# Fitting a Minibinder to the Surface of Chorismate Mutase

The surface covered by this binder consists mainly of a helix and the loop leading into it, on a chorismate mutase from Planctomycetaceae. Small nonpolar side chains lie there among charged and polar ones, many of them acidic. The binder, a 68-residue minibinder, faces this surface with its second and third helices.

Target sequence: MSVRGIRGATTVTQDVSAEVLAATRELLEQLLKANQIENYEDIVSVFFTTTPDLVSAFPAEAARDLGMKSVPLICASEIAVKGAMPRCIRVMIHVNSDQKQSEVVHVYLNEAQKLRPDVASAQ

Starting binder sequence: QTEYEKIIARFGLNASPEEPASIAFAIVRRKRSGELTSEQDEADFRRFLRALYEYERGRPAPDDFNSQ

All structures and effects on binding described here are computed predictions, not measurements.

At the start, binder helix 2 lies along the target helix from Ala18 to Glu29, while helix 3 and the loop after it meet target residues Gln14 to Ser17. Each variant is made from, and compared with, the parent sequence, meaning the highest-ranked design up to that point.

## 1. Pro20→Ser/Ala24→Ser

The variant Pro20→Ser/Ala24→Ser ranks higher and becomes the parent sequence. Both helix 2 positions loosen their contact with target Ala18. Elsewhere, binder Val28 gains target Ala18 and Glu19, while binder Phe25 leaves target Glu26 and Glu29 and replaces binder Ala21 against target Leu21. The helix may be settling into a more favorable position, though neither serine can be credited alone.

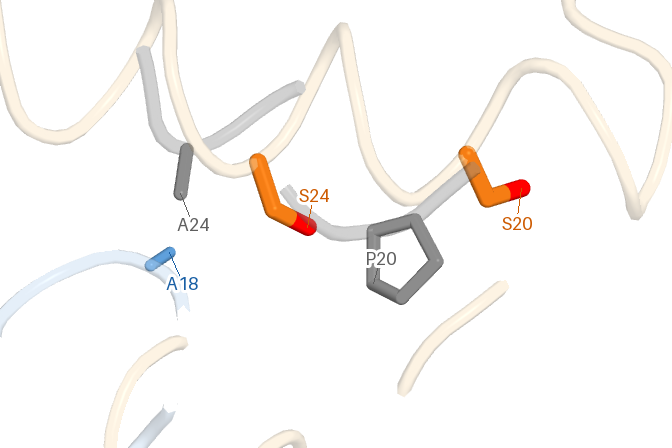
Pro20→Ser/Ala24→Ser near target Ala18, with the old binder laid onto the new pose, old side chains in gray, new ones in orange and the target residue in blue. These views use one predicted model apiece and draw its polar contacts as dashes; the text follows the consensus of the predictions, so the two can differ.

## 2. Val28→Arg

With Val28→Arg, predicted binding is far weaker, and the parent sequence stands. The valine, on helix 2, nestles against target Ala18, Glu19 and Ala22. The variant cannot be placed reliably on the target, but a long, charged side chain is probably hard to accommodate where the helices approach so closely.

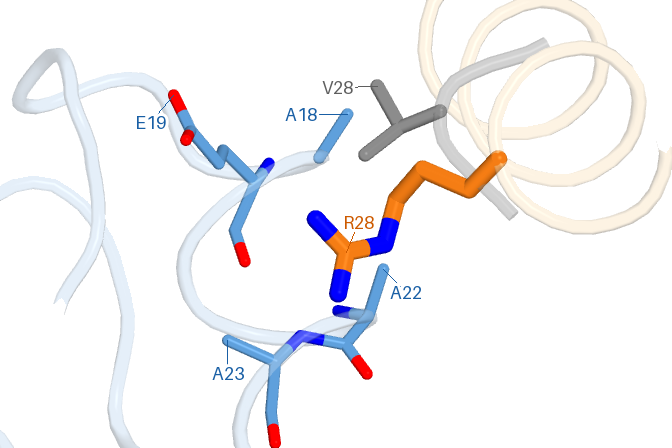
Val28→Arg laid onto the earlier pose, with target Ala18, Glu19, Ala22 and Ala23.

## 3. Leu52→Tyr/Arg57→Asn

The helix 3 pair Leu52→Tyr/Arg57→Asn ranks lower and is set aside. Tyr52 keeps the leucine's contact with target Val16, reaches Ala18 and hydrogen-bonds to Ser17. The shorter, neutral Asn57, however, gives up the arginine's salt bridge and backbone hydrogen bond to target Asp15. That loss may outweigh whatever the tyrosine adds.

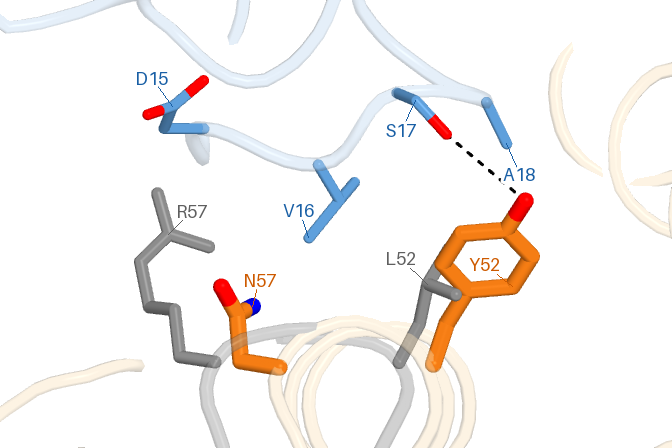
Leu52→Tyr/Arg57→Asn beside target Asp15, Val16, Ser17 and Ala18.

## 4. Glu56→Met/Arg57→Lys

Glu56→Met/Arg57→Lys is predicted to bind far worse and is dropped. In the parent sequence, Glu56 on helix 3 rests against target Val16 and Ser17, hydrogen-bonding to the serine's backbone and side chain. Methionine lacks the carboxylate for those bonds, and lysine keeps arginine's charge but not its geometry. Either could matter, and there is no dependable model of the complex to consult.

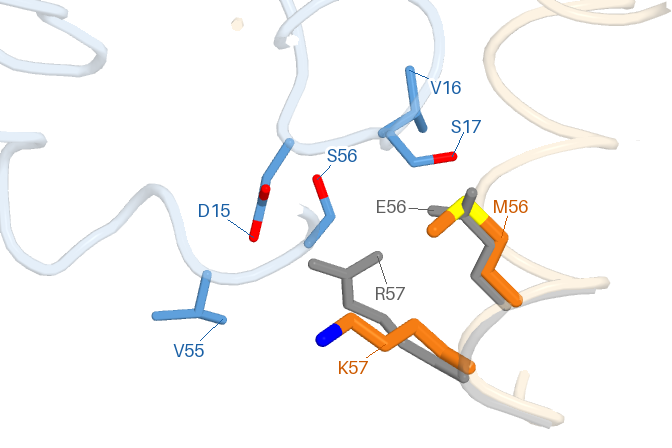
Glu56→Met/Arg57→Lys laid onto the earlier pose, near target Asp15, Val16 and Ser17.

## 5. Phe25→Arg/Leu52→Ala

The ranking is essentially unchanged by Phe25→Arg/Leu52→Ala, so the parent sequence stays. Binder Phe25 lies against target Leu21, Ala22 and Arg25; its replacement contacts Ala18 and Leu21 and forms a salt bridge with target Asp65. Binder Ala52 only grazes target Val16, which binder Leu49 now reaches, and binder Arg29 loses its salt bridge to target Glu29. Gains and losses plausibly cancel.

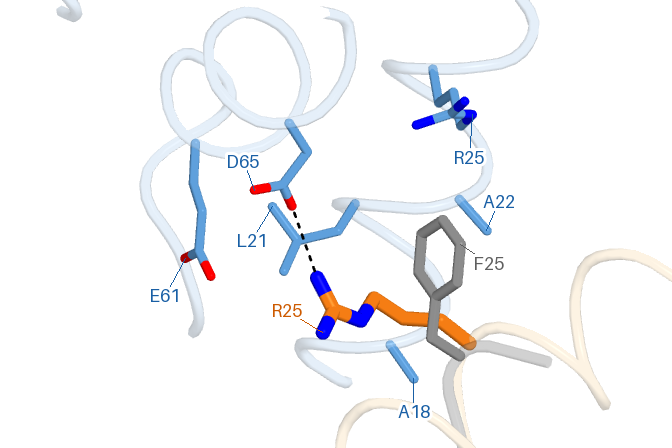
Phe25→Arg among target Ala18, Leu21, Ala22, Arg25 and Asp65.

## 6. Phe45→Tyr/Leu52→Ala

With Phe45→Tyr/Leu52→Ala, the modelled interface improves, and both helix 3 substitutions are carried forward. Phe45 has no lasting target contact, whereas tyrosine, with its added hydroxyl, hydrogen-bonds to target Glu19. That glutamate also gains contact with binder Leu49 and loses a salt bridge with binder Arg32. Ala52 still meets target Val16. The new hydrogen bond is a reasonable explanation, but its effect is not isolated.

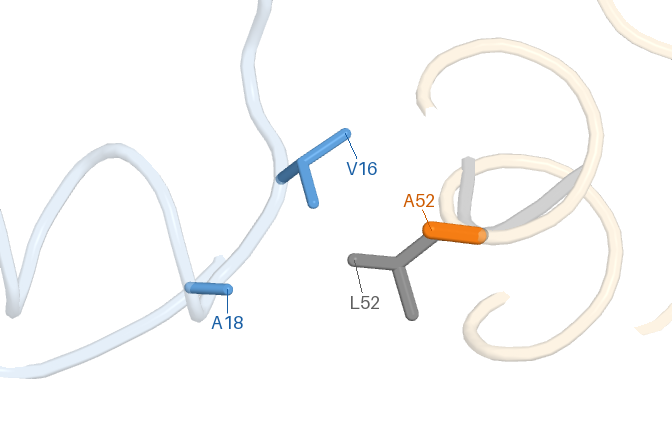
Leu52→Ala beside target Val16 and Ala18.

## 7. Ser24→Asn

Ser24→Asn ranks about level with the parent sequence and is not adopted. Either side chain merely brushes target Ala18 from helix 2, so exchanging these small polar residues appears to matter little.

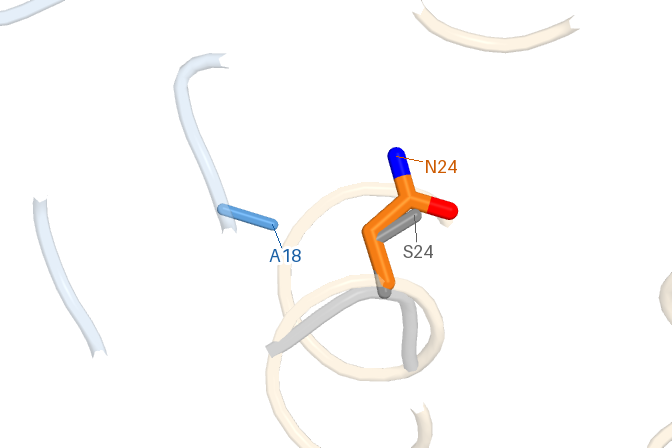
Ser24→Asn beside target Ala18.

## 8. Arg32→Glu/Glu56→Ala

The variant Arg32→Glu/Glu56→Ala ranks far lower and is discarded. From helix 2, the parent's Arg32 hydrogen-bonds to target Thr10 and the Thr11 backbone, leans on Ala23 and forms a salt bridge with Glu26. Glutamate would bring a like charge toward Glu26, while Ala56 cannot supply the side-chain bonds to target Ser17. The variant's placement is uncertain, and either substitution could be responsible.

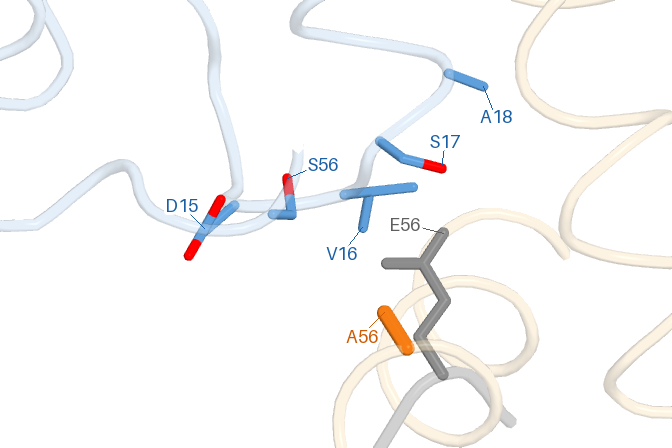
Glu56→Ala laid onto the earlier pose, near target Val16, Ser17 and Ala18.

## 9. Arg29→Asn

After Arg29→Asn, the modelled interface deteriorates, so arginine is retained. This helix 2 residue forms a salt bridge with target Glu29, despite lying near the positive target Arg25. Asparagine only skims target Ala22, and binder Arg32 loses its hydrogen bonds to target Thr10 and Thr11. Relieving the repulsion apparently does not repay these losses.

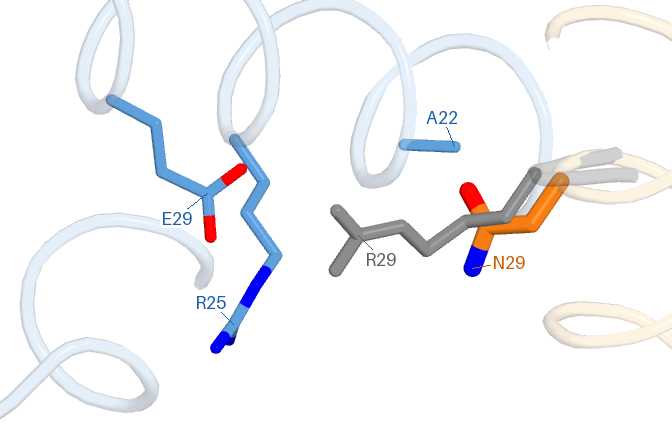
Arg29→Asn with target Ala22, Arg25 and Glu29.

## 10. Tyr53→Ile/Glu56→Asn

Tyr53→Ile/Glu56→Asn gives much weaker predicted binding and is not kept. Tyr53, on helix 3, has only glancing contact with target Asp15 and Val16, which makes the loss of Glu56 the likelier cause. Asparagine can form hydrogen bonds, but it is shorter and uncharged and may serve target Ser17 poorly. With paired substitutions and no trustworthy placement, this remains an inference.

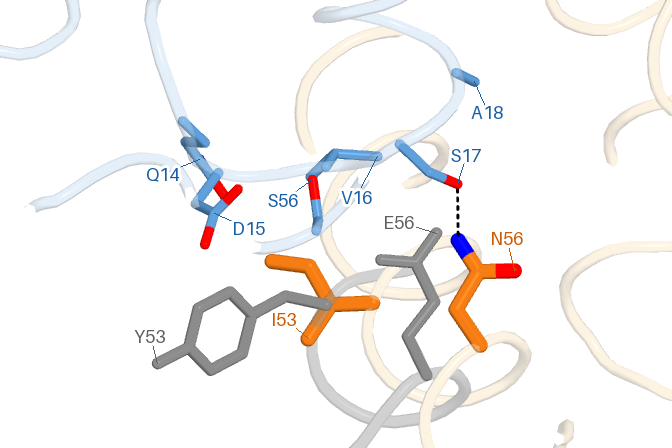
Tyr53→Ile/Glu56→Asn near target Gln14, Asp15, Val16 and Ser17.

## 11. Val28→Ile/Arg57→Asn

The combination Val28→Ile/Arg57→Asn is predicted to bind worse, leaving the parent sequence in place. Ile28 meets the same target residues as valine, while Asn57 again lets go of target Asp15. Binder Glu56 gains a hydrogen bond to the target Ala18 backbone, and target Val16 exchanges binder Ala52 for Phe65. The lost arginine contacts, shared with variant 3, are a likely cost, although isoleucine's extra bulk may contribute.

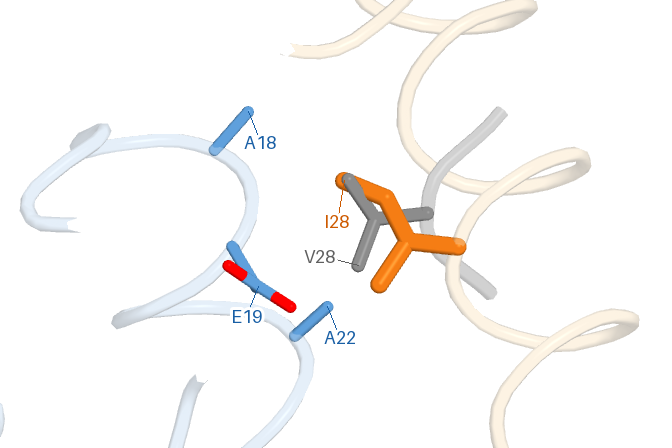
Val28→Ile against target Ala18, Glu19 and Ala22.

## 12. Leu13→Tyr/Arg57→Ser

Leu13→Tyr/Arg57→Ser ranks higher, and both substitutions enter the parent sequence. Binder position 13 lies in a loop and makes no persistent target contact as either residue. Ser57 gives up the bonds to target Asp15, and binder Ala52 loses touch with target Val16. The contacts do not explain this gain.

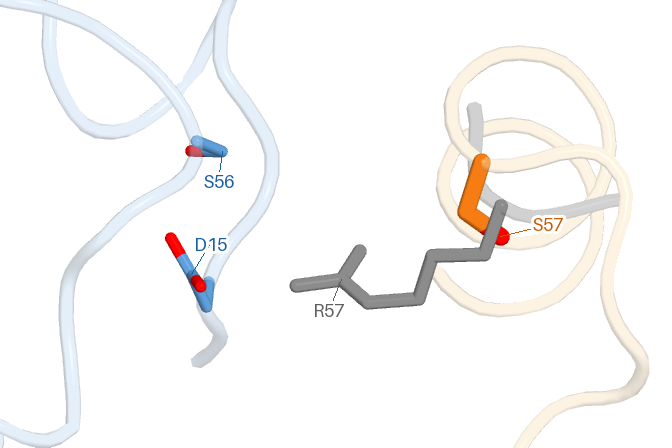
Arg57→Ser with target Asp15 and Ser56.

## 13. Leu49→Arg

With Leu49→Arg, the modelled interface deteriorates sharply, and leucine stays. Leu49 projects from helix 3 against target Gln14, Val16 and Glu19. No reliable arrangement emerges for the variant. Despite the nearby glutamate, this position seems to need nonpolar packing that arginine cannot provide.

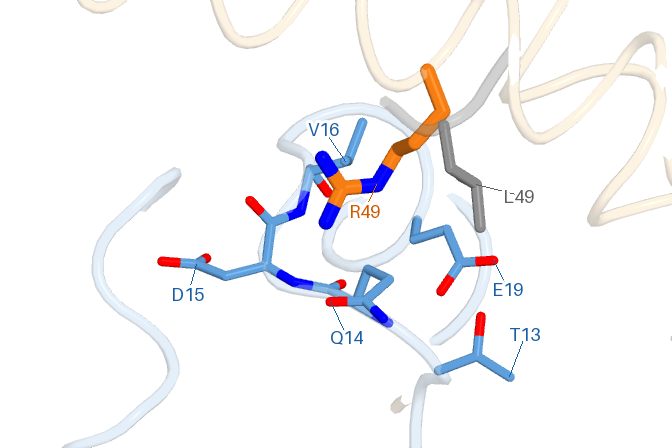
Leu49→Arg laid onto the earlier pose, near target Gln14, Val16 and Glu19.

## 14. Glu56→Tyr

The single substitution Glu56→Tyr ranks far lower and is rejected. An aromatic ring replaces the carboxylate that bonds to the backbone and side chain of target Ser17, and the binder's position becomes uncertain. Methionine, alanine and asparagine here also accompany large drops, so loss of the carboxylate fits the series better than bulk alone.

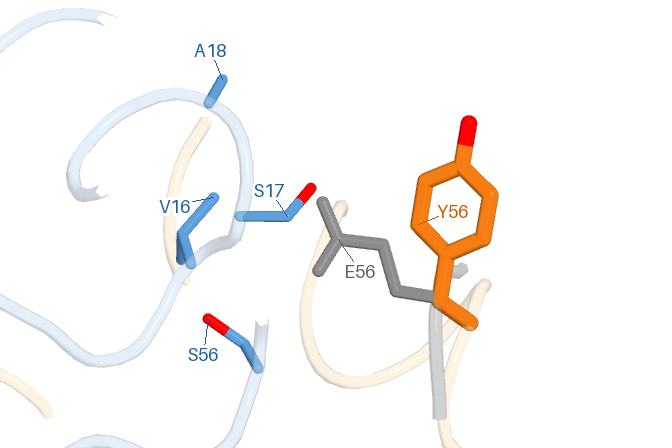
Glu56→Tyr laid onto the earlier pose, near target Val16, Ser17 and Ala18.

## 15. Ser57→Arg

Ser57→Arg makes predicted binding stronger and is carried forward. Where serine makes no stable contact, arginine restores the salt bridge and backbone hydrogen bond to target Asp15, and binder Glu56 regains target Val16. Variant 12 therefore probably improves in spite of its serine. The new parent sequence differs from variant 6 only by Leu13→Tyr and ranks above it, which isolates a benefit from that tyrosine without explaining it.

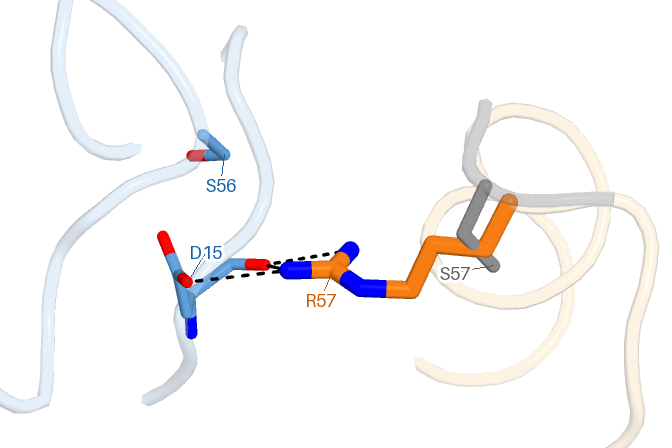
Ser57→Arg with target Asp15 and Ser56.

## 16. Arg57→Tyr/Phe65→Ser

Arg57→Tyr/Phe65→Ser is predicted to bind far worse and is not adopted. Tyr57 hydrogen-bonds to target Asp15 but cannot form a salt bridge. In the binder's last loop, Ser65 loses both the packing and the backbone hydrogen bond that Phe65 makes with target Gln14. Binder Tyr53 gains contact with Gln14, apparently too little to compensate. The share due to each substitution is unknown.

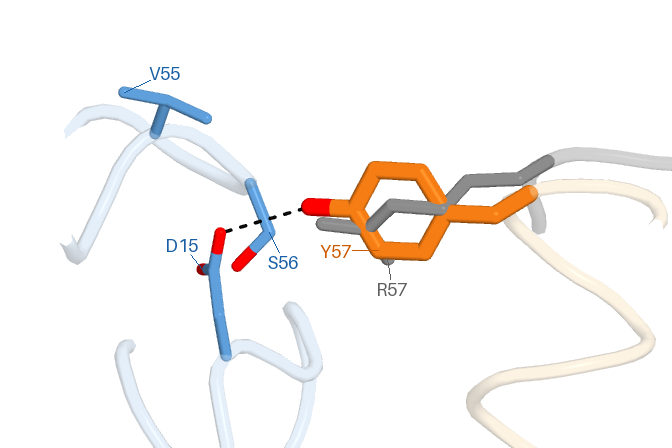
Arg57→Tyr with target Asp15, Val55 and Ser56.

## The resulting design

Variant 15 is the best overall and ranks far above the start. It carries Leu13→Tyr/Pro20→Ser/Ala24→Ser/Phe45→Tyr/Leu52→Ala, and its interface is predicted with confidence.

Final binder sequence: QTEYEKIIARFGYNASPEESASISFAIVRRKRSGELTSEQDEADYRRFLRAAYEYERGRPAPDDFNSQ

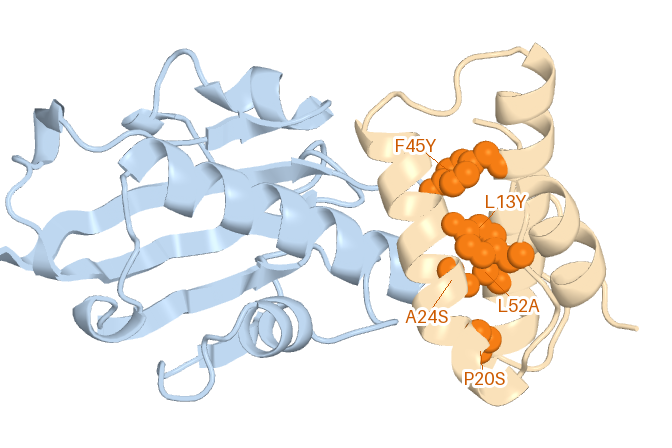
The whole final complex, with the target in pale blue, the binder in pale orange and side chains that differ from the start as orange spheres.

## What this target wants from a binder

Around the target loop, the predictions favor glutamate at binder position 56 to hydrogen-bond with target Ser17, and arginine at 57 to pair with target Asp15. Binder Leu49 and Phe65 supply nonpolar packing against target Gln14, with the leucine also covering Val16. Tyrosine at binder position 45 offers a hydrogen bond to target Glu19 and is favored together with alanine at 52.

Along the target helix, the predictions favor a compact nonpolar residue, valine, at binder position 28, and arginines at 29 and 32 opposite target Glu29 and Glu26. Binder position 24 accepts serine or asparagine, and position 25 may allow either aromatic packing or an arginine salt bridge. The serine pair at binder positions 20 and 24, and tyrosine at 13, are favored despite little or no direct contact.

The predictions argue against replacing binder Glu56, putting arginine into the packed positions 28 and 49, or giving up the salt bridges at 29 and 57. They also suggest keeping binder Arg32 and Phe65, though that evidence comes only from paired substitutions. On this acidic surface, positive charge appears useful where it can reach a carboxylate without displacing close nonpolar packing.